# An antibody Fv at the N-terminal helical face of group-specific protein

The surface of group-specific protein covered by this antibody Fv consisted of a helical stretch near the N-terminus and the strands and loops beside it. It combined exposed nonpolar and aromatic side chains with histidines and charged groups.

Target sequence: MYWQQKIPYLIGRPIGISFINGQGTSGVLCSAHDGQLYVYEYLYQAQFAMKHYDYRQIQDIHAFPNCPHQNPLY

Starting Fv: VH: EVQLQQSGTVLARPGASVKMSCKASGYNFGGYLIHWVKQRPGQGLEWIGTIARGIDFISYNQKFKGKAKLTAVTSASTAYMEVSSLTNEDSAVYYCTRAKIGGGPGLDYWGQGTSVTVSS VL: DVLMTQTPLSLPVSLGDQASISCRSSQSIYDEDILNQLEWYLQKPGQSPKLLIYKVSNRYSGVPDRFSGSGSGTDFTLKISRVEAEDLGVYYCFQSTNGSTFGGGTKLEIK

Co-folded model of the target and the binder:
């Protein structure tokens, strides 16, 4: 799959995941093995969970962009 | 000190297979991809494929699918490449080199190369 | 498959000259998530290649500032502001945005 080629570049980064069923999620891509992506996701309050997603359910993955206008303005 | 130590020179007959090794030391092997690169005498660099067992990642140059097989043993910090059905066109120096998983400066350390000569 | 075409194939120079080496891809190597994964390598006779530039324009540790890289999309350039004897050899570009592909090489040699 095209998106799998990006895995080595996106390990350790916050990503968005789109699923074949049209849903999505986001979190930090921590690892990938055994046909699964392991994503550290925010749930609520101060709670995070490691979730895993089967490659066959995934349509694409994307890195989060930097915030616009993060450079100093004068 | 980061090192990639490759196995020694191979003299092989046409039709045989050769399996060469690339032993890593001085860094966390599981945090890196291993790339394999071919260079025929007097010619340029040609990418063969890459492997990272820690993330179940493997990718081949289409030209080398079925010709080269990449494997690795993380506990031994060693990557392997097997080249099958050897012909004269497979006579080359084969390099291993690493790239950091999660992005980094590229192919920053290279092995010394394994010379393969295929003769009739 | 992405082809990488380097020009010139051979670049004769005098020491102290500026040198410019071009690398052009058959299709864009830009990706919105990983940008342009383009690198430059120098291989001296009898040696393994050495990394000079990564992600188009970043010098690898220990690489002199007379080396600079630029470009985007399909067009990339390596410049050497003042060629020294230690800079002679064959230069390769390498893209890893879409598959992985080396350019054909450019030999930097004395006139």
């Amino acid at each position: 799959m095209y998106w799998q080629q990006k895995i080595p570049y996106l390990i350790g980064r916050p990503i968005g995941i789109s699923f074949i069923n049209g849903q999505g999620t986001s979190g930090v891509l921590c690892s990938a093995h055994d046909g699964q992506l392991y994503v550290y996701e925010y749930l609520y309050q101060a709670q995070f969970a490691m979730k895993h997603y089967d490659y066959r359910q995934i349509q694409d993955i994307h890195a989060f962009p930097n915030c616009p206008h993060q450079n100093p303005l004068y | 000190e980061v090192q990639l130590q490759q196995s020694g020179t191979v003299l092989a007959r046409p039709g045989a297979s050769v399996k060469m090794s690339c032993k890593a030391s001085g860094y966390n092997f599981g945090g890196y991809l291993i790339h394999w690169v071919k260079q025929r005498p007097g010619q340029g660099l040609e990418w063969i494929g890459t492997i990272a067992r820690g993330i179940d990642f493997i990718s081949y140059n289409q030209k080398f699918k079925g010709k080269a097989k990449l494997t690795a043993v993380t506990s031994a910090s060693t990557a392997y490449m097997e080249v099958s059905s050897l012909t004269n066109e497979d006579s080359a120096v084969y390099y291993c080199t690493r790239a950091k998983i999660g992005g980094g400066p590229g192919l920053d350390y290279w092995g010394q190369g394994t010379s393969v000569t295929v003769s009739s | 498959d992405v082809l990488m075409t380097q020009t010139p194939l051979s670049l004769p120079v005098s020491l102290g000259d500026q040198a410019s080496i071009s690398c052009r891809s058959s299709q864009s190597i830009y990706d919105e998530d990983i940008l342009n994964q383009l690198e430059w390598y120098l291989q001296k006779p009898g040696q393994s290649p050495k990394l000079l530039i990564y992600k188009v324009s970043n010098r690898y540790s220990g690489v002199p500032d007379r080396f600079s890289g630029s470009g985007s999309g399909t067009d990339f350039t390596l410049k050497i502001s003042r060629v020294e004897a230690e800079d002679l050899g064959v230069y390769y570009c390498f893209q890893s945005t879409n598959g992985s592909t080396f350019g054909g090489g450019t030999k930097l040699e004395i006139k």

Every structure and every effect on binding described here was computed rather than measured. Binder residues are labeled HC (heavy chain) or LC (light chain) and numbered sequentially along each chain; residues without a chain label belong to the target. Each mutant was compared with its parent, the best design at that point.

In the starting model, the heavy chain surrounded target P8 and I11 and extended to Q5, A32, H33 and D34. The light chain covered Y2, K6, Y9, H62 and A63.

## The loops around target P8 and Y9

HC I101→L, in CDR-H3, was favored by the calculation. The isoleucine had touched only I11, whereas the leucine lay against both I11 and P8. Moving the branch point one carbon outward probably let a side chain of the same size span this nonpolar patch. The mutant became the parent.

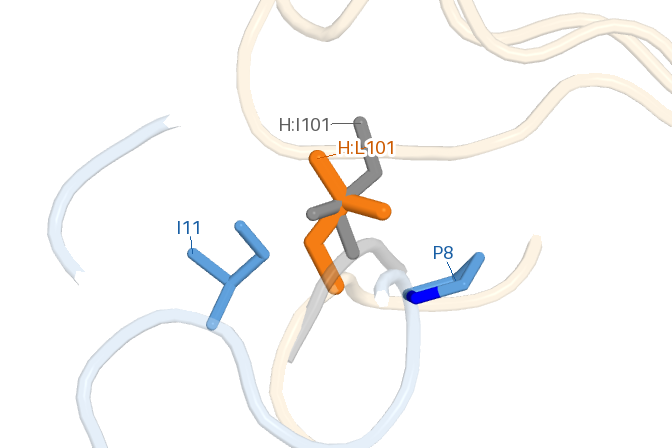
HC I101→L beside target P8 and I11, with the old side chain in gray, the new one in orange and target residues in blue. Only one of the repeated predictions is pictured each time, with dashes for its possible hydrogen bonds; the text counts only contacts that most of the models share.

The combination of HC I55→W and HC D56→H in CDR-H2 with LC S96→M in CDR-L3 was strongly disfavored. In the parent, HC I55 fitted among P8, I11 and A32, HC D56 rested on H33 and hydrogen-bonded to the D34 backbone, and LC S96 hydrogen-bonded to Y9. The mutant could not be placed reliably on the target. Crowding by the larger side chains was plausible, but no single mutation could be blamed.

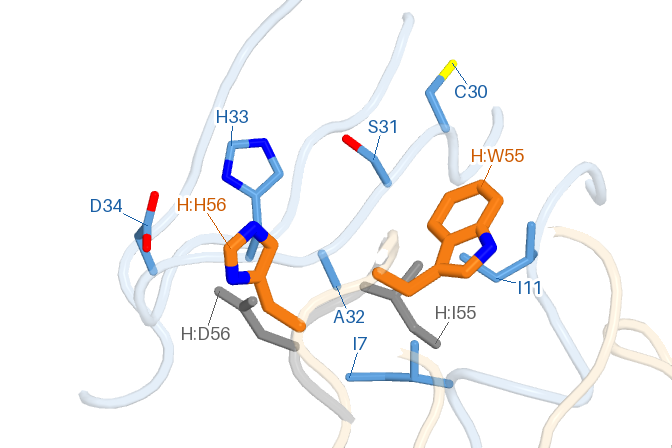
HC I55→W and HC D56→H near target I7, I11 and the segment from C30 to D34.

## The light chain at target K6, Y9 and H62

LC Q37→L, in CDR-L1, left predicted binding about the same and was not kept. Leucine lay against Y9, as glutamine had. Nearby, LC D33 exchanged packing against K6 for packing against A63, and the LC S96 side chain lost its hydrogen bond to Y9. The tyrosine ring apparently accepted either neighbor.

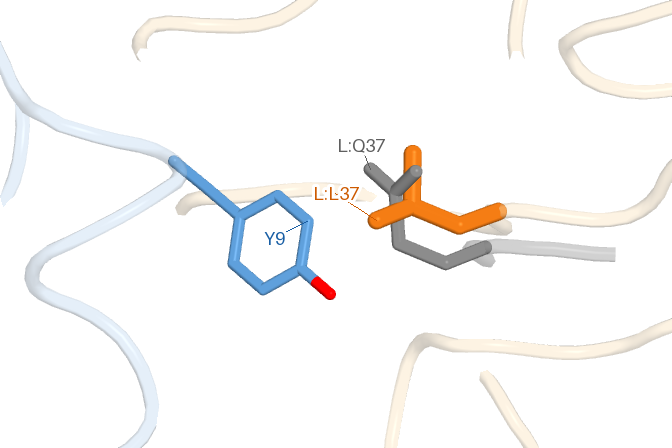
LC Q37→L next to target Y9.

When LC D33→Y was introduced in the same loop, the calculation strongly disfavored it. The aspartate had formed a salt bridge with K6 and hydrogen bonds with H62 and the A63 backbone, linking the target's helix and strand. With tyrosine, no dependable binding arrangement emerged. As the only mutation present, it suggested that a bulky, neutral ring could not replace a compact carboxylate at this polar site.

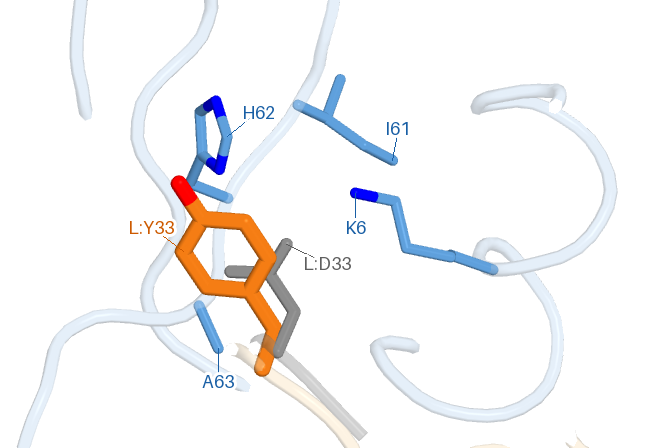
LC D33→Y, overlaid on the parent's pose, with target K6, I61, H62 and A63.

Pairing LC Q37→L with LC N98→Y in CDR-L3 gave a favored mutant, and both mutations were carried forward. Leucine again met Y9, while neither asparagine nor tyrosine at LC 98 made a persistent target contact. LC D33 stopped packing against K6, and LC S96 lost its side-chain bond to Y9. Because the leucine alone had been neutral, the gain appeared to require the tyrosine, although these contacts did not explain why.

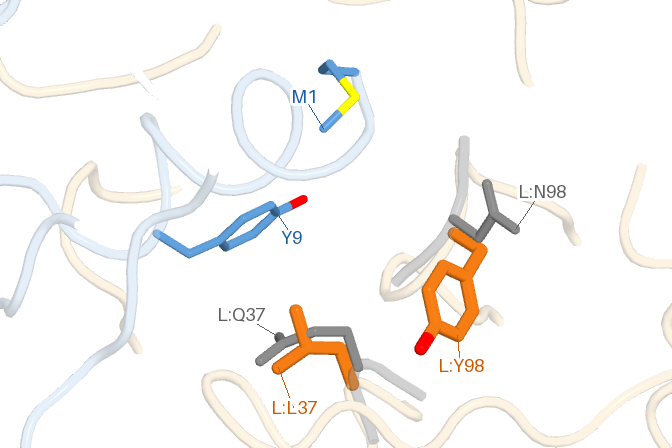
LC Q37→L and LC N98→Y with target M1 and Y9.

## CDR-H3 and its neighboring loops

HC L107→M was neutral in the calculation, so the parent stood. Neither side chain at this CDR-H3 position engaged the target consistently. Elsewhere, LC I34 gained packing against K6 and L10, and the LC S96 backbone lost its hydrogen bond to Y9, shifts that may have offset each other.

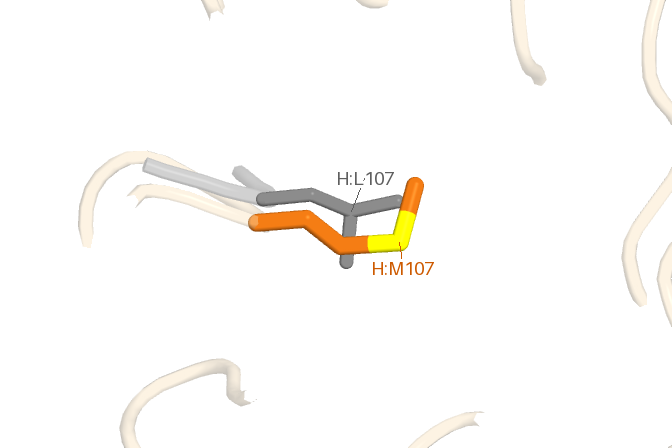
HC L107→M, with no target residue near enough to be shown.

A mutant carrying HC L101→I, HC G103→P and LC D31→N was disfavored. The return to isoleucine gave up contact with P8, while proline added contact with R13. LC D31, initially hydrogen-bonded to Y2, formed a salt bridge with K6 in this parent, and neutral asparagine only grazed that lysine. LC E32 also lost its hydrogen bond to H62, although LC D33 regained packing against K6. The losses probably outweighed the added packing.

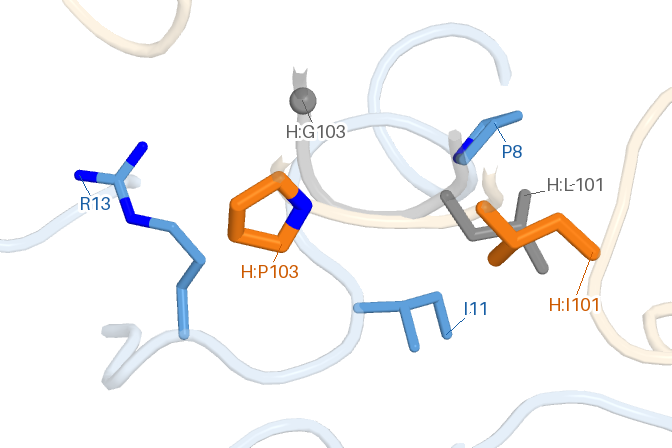
HC L101→I and HC G103→P with target P8, I11 and R13.

Together, HC F57→T and HC G102→M were heavily disfavored. The CDR-H2 phenylalanine had covered Q5 and P8, and the glycine had approached closely enough to form a backbone-to-backbone hydrogen bond with P8. The mutant's position was too uncertain for contacts to be assigned. Loss of the aromatic surface, added bulk at the glycine, or both could have been responsible.

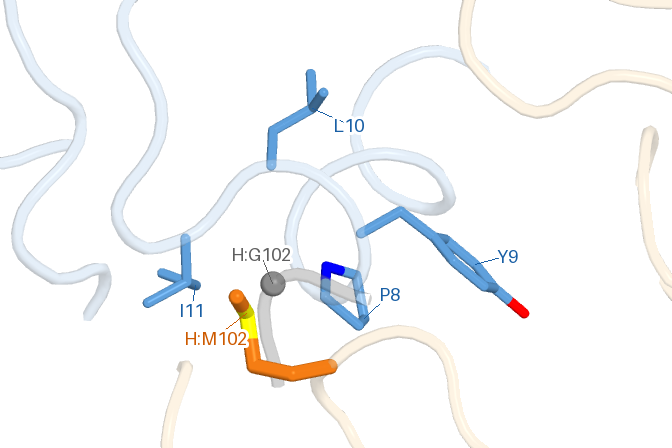
HC G102→M beside target P8, Y9, L10 and I11.

For HC G102→Q with LC D31→S, the calculation strongly favored the parent. Glutamine preserved the backbone bond to P8, lay against I11, and added hydrogen bonds to the I11 backbone and, through its own backbone, to R13. Serine, however, gave up the K6 salt bridge. HC I55 also left A32 and LC E32 lost its bond to H62, while LC D33 resumed packing against K6. New hydrogen bonds thus did not ensure better predicted binding.

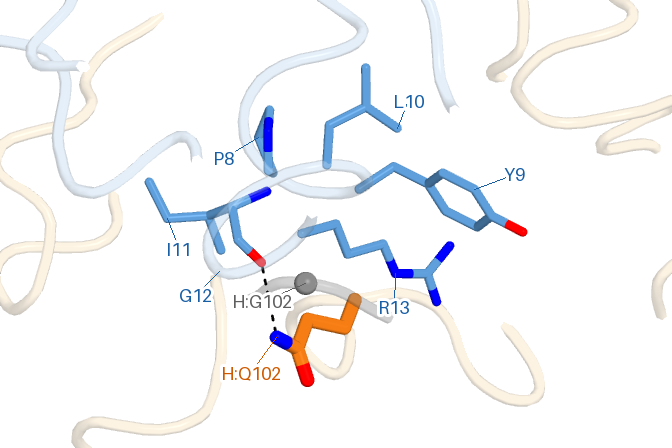
HC G102→Q along the target segment from P8 to R13.

HC L101→Y plus LC S96→L was disfavored by a wide margin. Tyrosine kept the I11 contact but lost P8, as isoleucine had. Leucine at LC 96 scarcely reached Y9 and lacked the serine's backbone hydrogen bond to it. Each chain therefore lost a hold on the helix, and the two effects could not be separated.

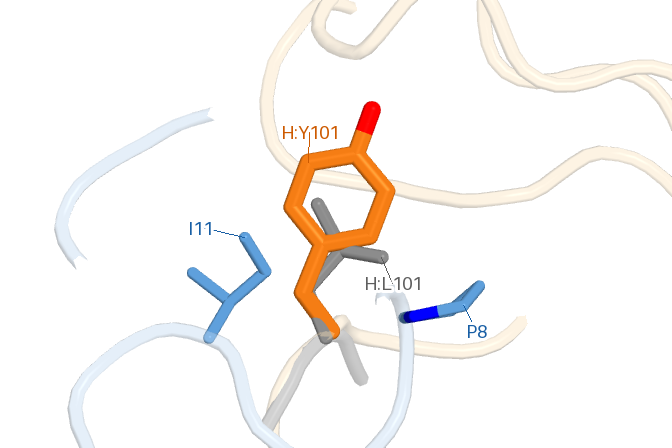
HC L101→Y with target P8 and I11.

The triple mutant HC D56→L, HC G103→A and LC S96→V was strongly disfavored. Leucine removed a possible repulsion between HC D56 and target D34, but also the carboxylate able to bond to that residue's backbone. The other mutations added bulk near Y9, which HC G103 had skimmed and the LC S96 backbone had hydrogen-bonded. Without a trustworthy model of the complex, the cause remained open.

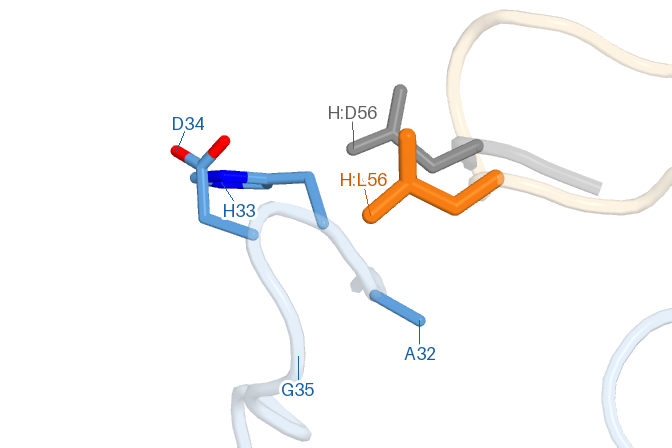
HC D56→L, superimposed on the parent's pose, near target A32, H33, D34 and G35.

Combining HC L101→W with LC E32→S produced a mutant that the calculation sharply disfavored. Leucine had spanned P8 and I11, and glutamate had hydrogen-bonded to H62; their replacements yielded no reliable complex. Tryptophan may have been too large for the patch, and serine too short to reach the histidine.

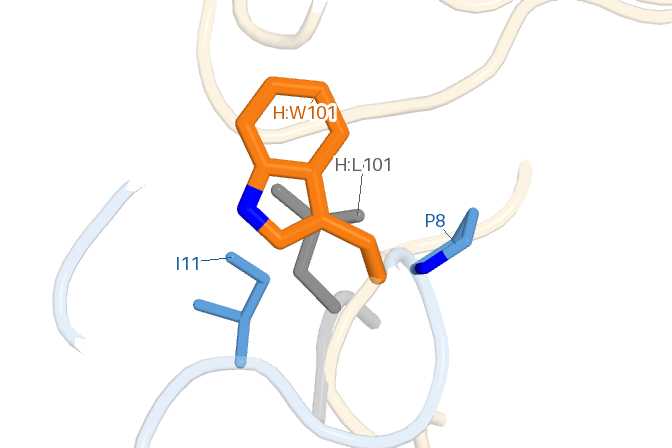
HC L101→W beside target P8 and I11.

## CDR-L1 and the heavy-chain loops across the helix

HC F57→T, LC D33→Y and LC L37→V were strongly disfavored as a set. They replaced the ring over Q5 and P8, removed the carboxylate serving K6, H62 and A63, and shortened the side chain against Y9. No well-defined binding mode remained. The tyrosine had been very costly on its own in an earlier parent, so little could be inferred about the other mutations.

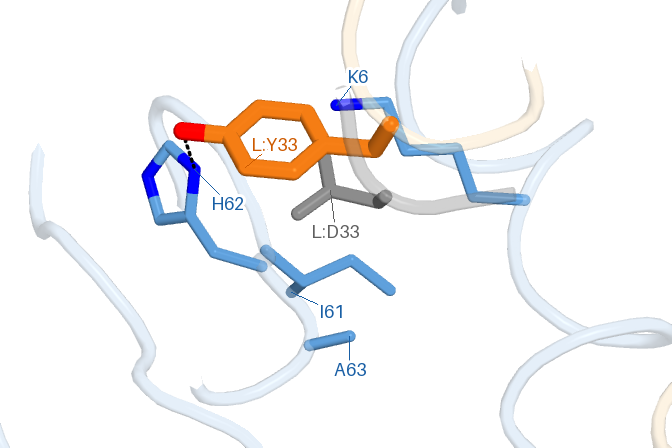
LC D33→Y among target K6, I61, H62 and A63.

With HC G103→L and LC D31→G, the design was heavily disfavored. The CDR-H3 glycine had only brushed P8 and Y9, while the aspartate had paired with K6. The mutant could not be positioned with confidence. Glycine at LC 31 necessarily forfeited the salt bridge, and leucine may also have crowded CDR-H3.

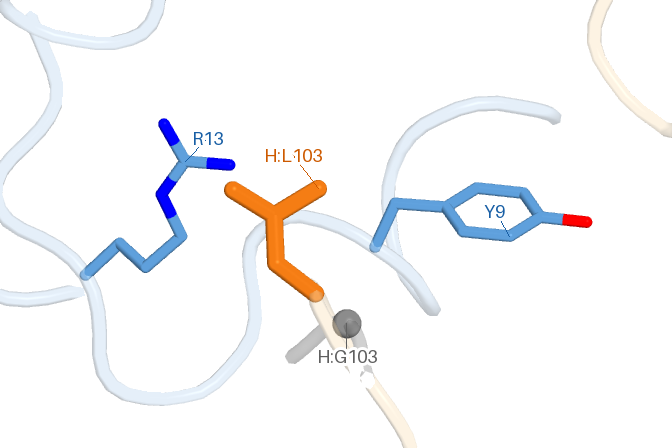
HC G103→L, placed on the parent's pose, with target Y9 and R13.

## The periphery of the interface and adjoining contacts

HC A52→S in CDR-H2, together with HC A99→E and HC L107→M in CDR-H3, was favored by the calculation, and all three entered the parent. None of the original residues had made a lasting target contact, and among the new ones only glutamate reached the target, lightly touching Y9. LC I34 gained packing against K6, while the hydrogen bonds from LC E32 to H62 and from the LC S96 backbone to Y9 disappeared. These contacts did not account for the gain, which may have reflected better support of the loops. Methionine alone had been neutral, implicating at least one of the other mutations.

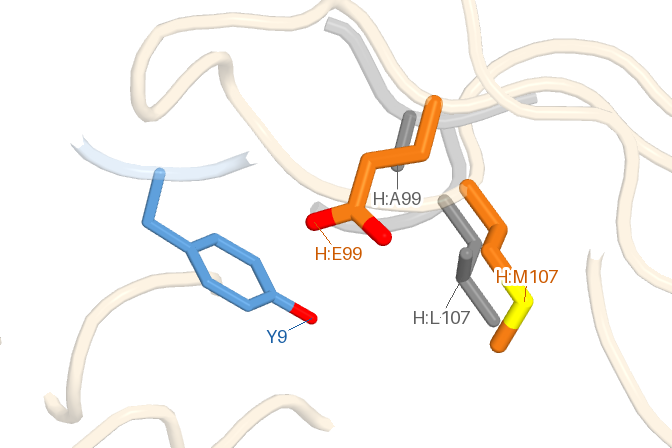
HC A99→E and HC L107→M with target Y9.

Against this parent, HC I55→R with LC I34→L was strongly disfavored. Arginine formed a salt bridge with target D34 but abandoned the isoleucine's contacts with P8 and I11. The light-chain leucine retained Y9 and lost K6. A new charge pair was apparently poor compensation for the packing lost by both chains.

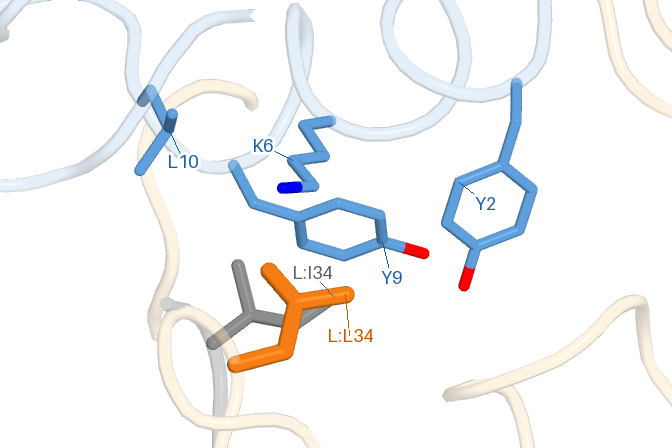
LC I34→L near target Y2, K6, Y9 and L10.

The reversion HC E99→A, accompanied by LC T97→N in CDR-L3, was disfavored. Alanine lost the marginal contact with Y9. Asparagine kept the threonine's backbone hydrogen bond to Y2, and LC D31 gained packing and a hydrogen bond there. The result was consistent with a useful role for the glutamate, but a cost from the asparagine could not be excluded.

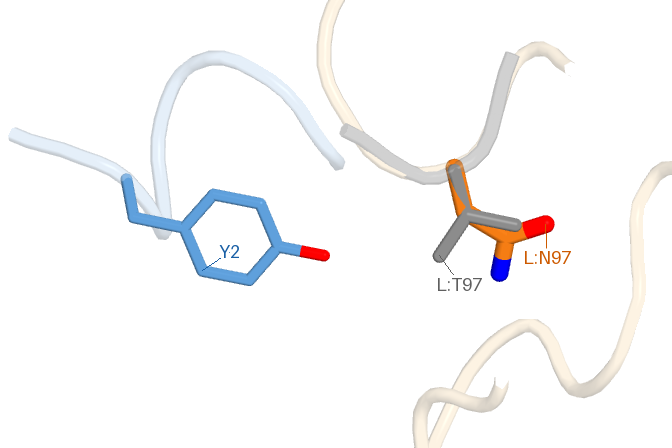
LC T97→N beside target Y2.

When LC D31→L was joined with LC S96→A, the calculation disfavored the pair. Leucine exchanged the K6 salt bridge for glancing contacts with Y2 and K6, while alanine, like serine, hardly met Y9. Nearby LC D33 lost its own salt bridge to K6 and its contacts with H62. HC E99 engaged Y9 more fully and the HC G102 backbone bonded to R13, but these gains apparently did not offset the disrupted CDR-L1 network.

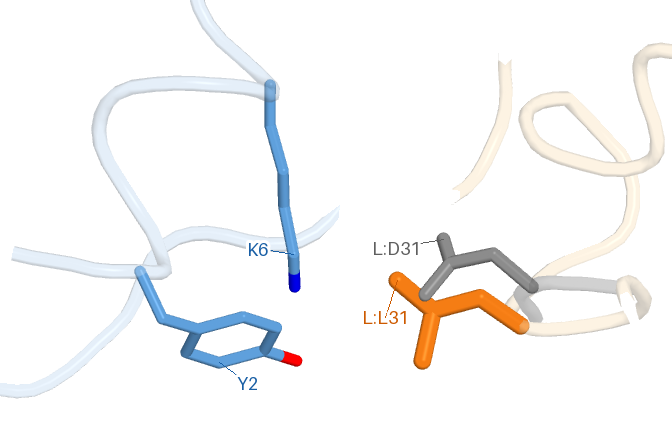
LC D31→L with target Y2 and K6.

## The assembled interface

The best design carried HC A52→S, HC A99→E, HC I101→L, HC L107→M, LC Q37→L and LC N98→Y. The calculation strongly favored it over the starting Fv, and its interface was predicted with confidence. In this model, LC Y98 rested against Y2, a possible explanation for its earlier benefit, and HC S59 hydrogen-bonded to Q5.

Final Fv: VH: EVQLQQSGTVLARPGASVKMSCKASGYNFGGYLIHWVKQRPGQGLEWIGTISRGIDFISYNQKFKGKAKLTAVTSASTAYMEVSSLTNEDSAVYYCTREKLGGGPGMDYWGQGTSVTVSS VL: DVLMTQTPLSLPVSLGDQASISCRSSQSIYDEDILNLLEWYLQKPGQSPKLLIYKVSNRYSGVPDRFSGSGSGTDFTLKISRVEAEDLGVYYCFQSTYGSTFGGGTKLEIK

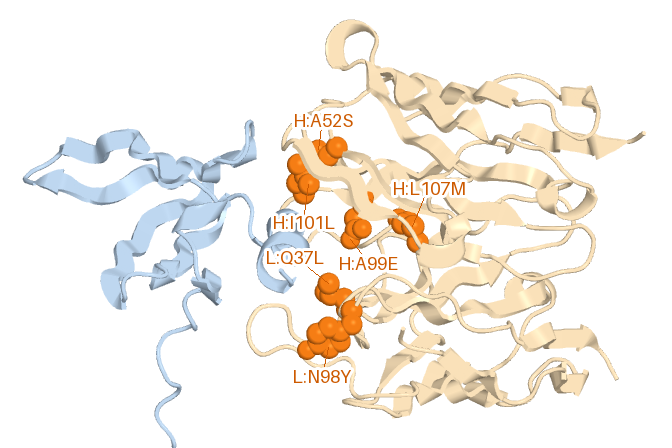
The final complex, with the target in pale blue, the binder in pale orange and side chains that differ from the start as orange spheres.

Overall, the predictions favored close nonpolar coverage of target P8 and I11. Leucine at HC 101 and isoleucine at HC 55 spanned both residues, while HC L33, HC F57 and the HC G102 backbone further enclosed P8. Across the helix, they favored aspartates at LC 31 and LC 33 facing K6, with the latter also bonding to H62 and A63. LC I34 and LC L37 covered Y9, and a tyrosine at LC 98 was preferred near Y2. Single mutations gave the clearest support for HC L101 and LC D33.

The predictions argued against removing either aspartate, placing large aromatics at HC 55 or HC 101, shrinking HC F57, or enlarging HC G102, HC G103 or LC S96, although most of this evidence came from combined mutations. They favored preserving the P8 packing and the K6 salt bridges over trading them for new polar contacts at the edge of the site.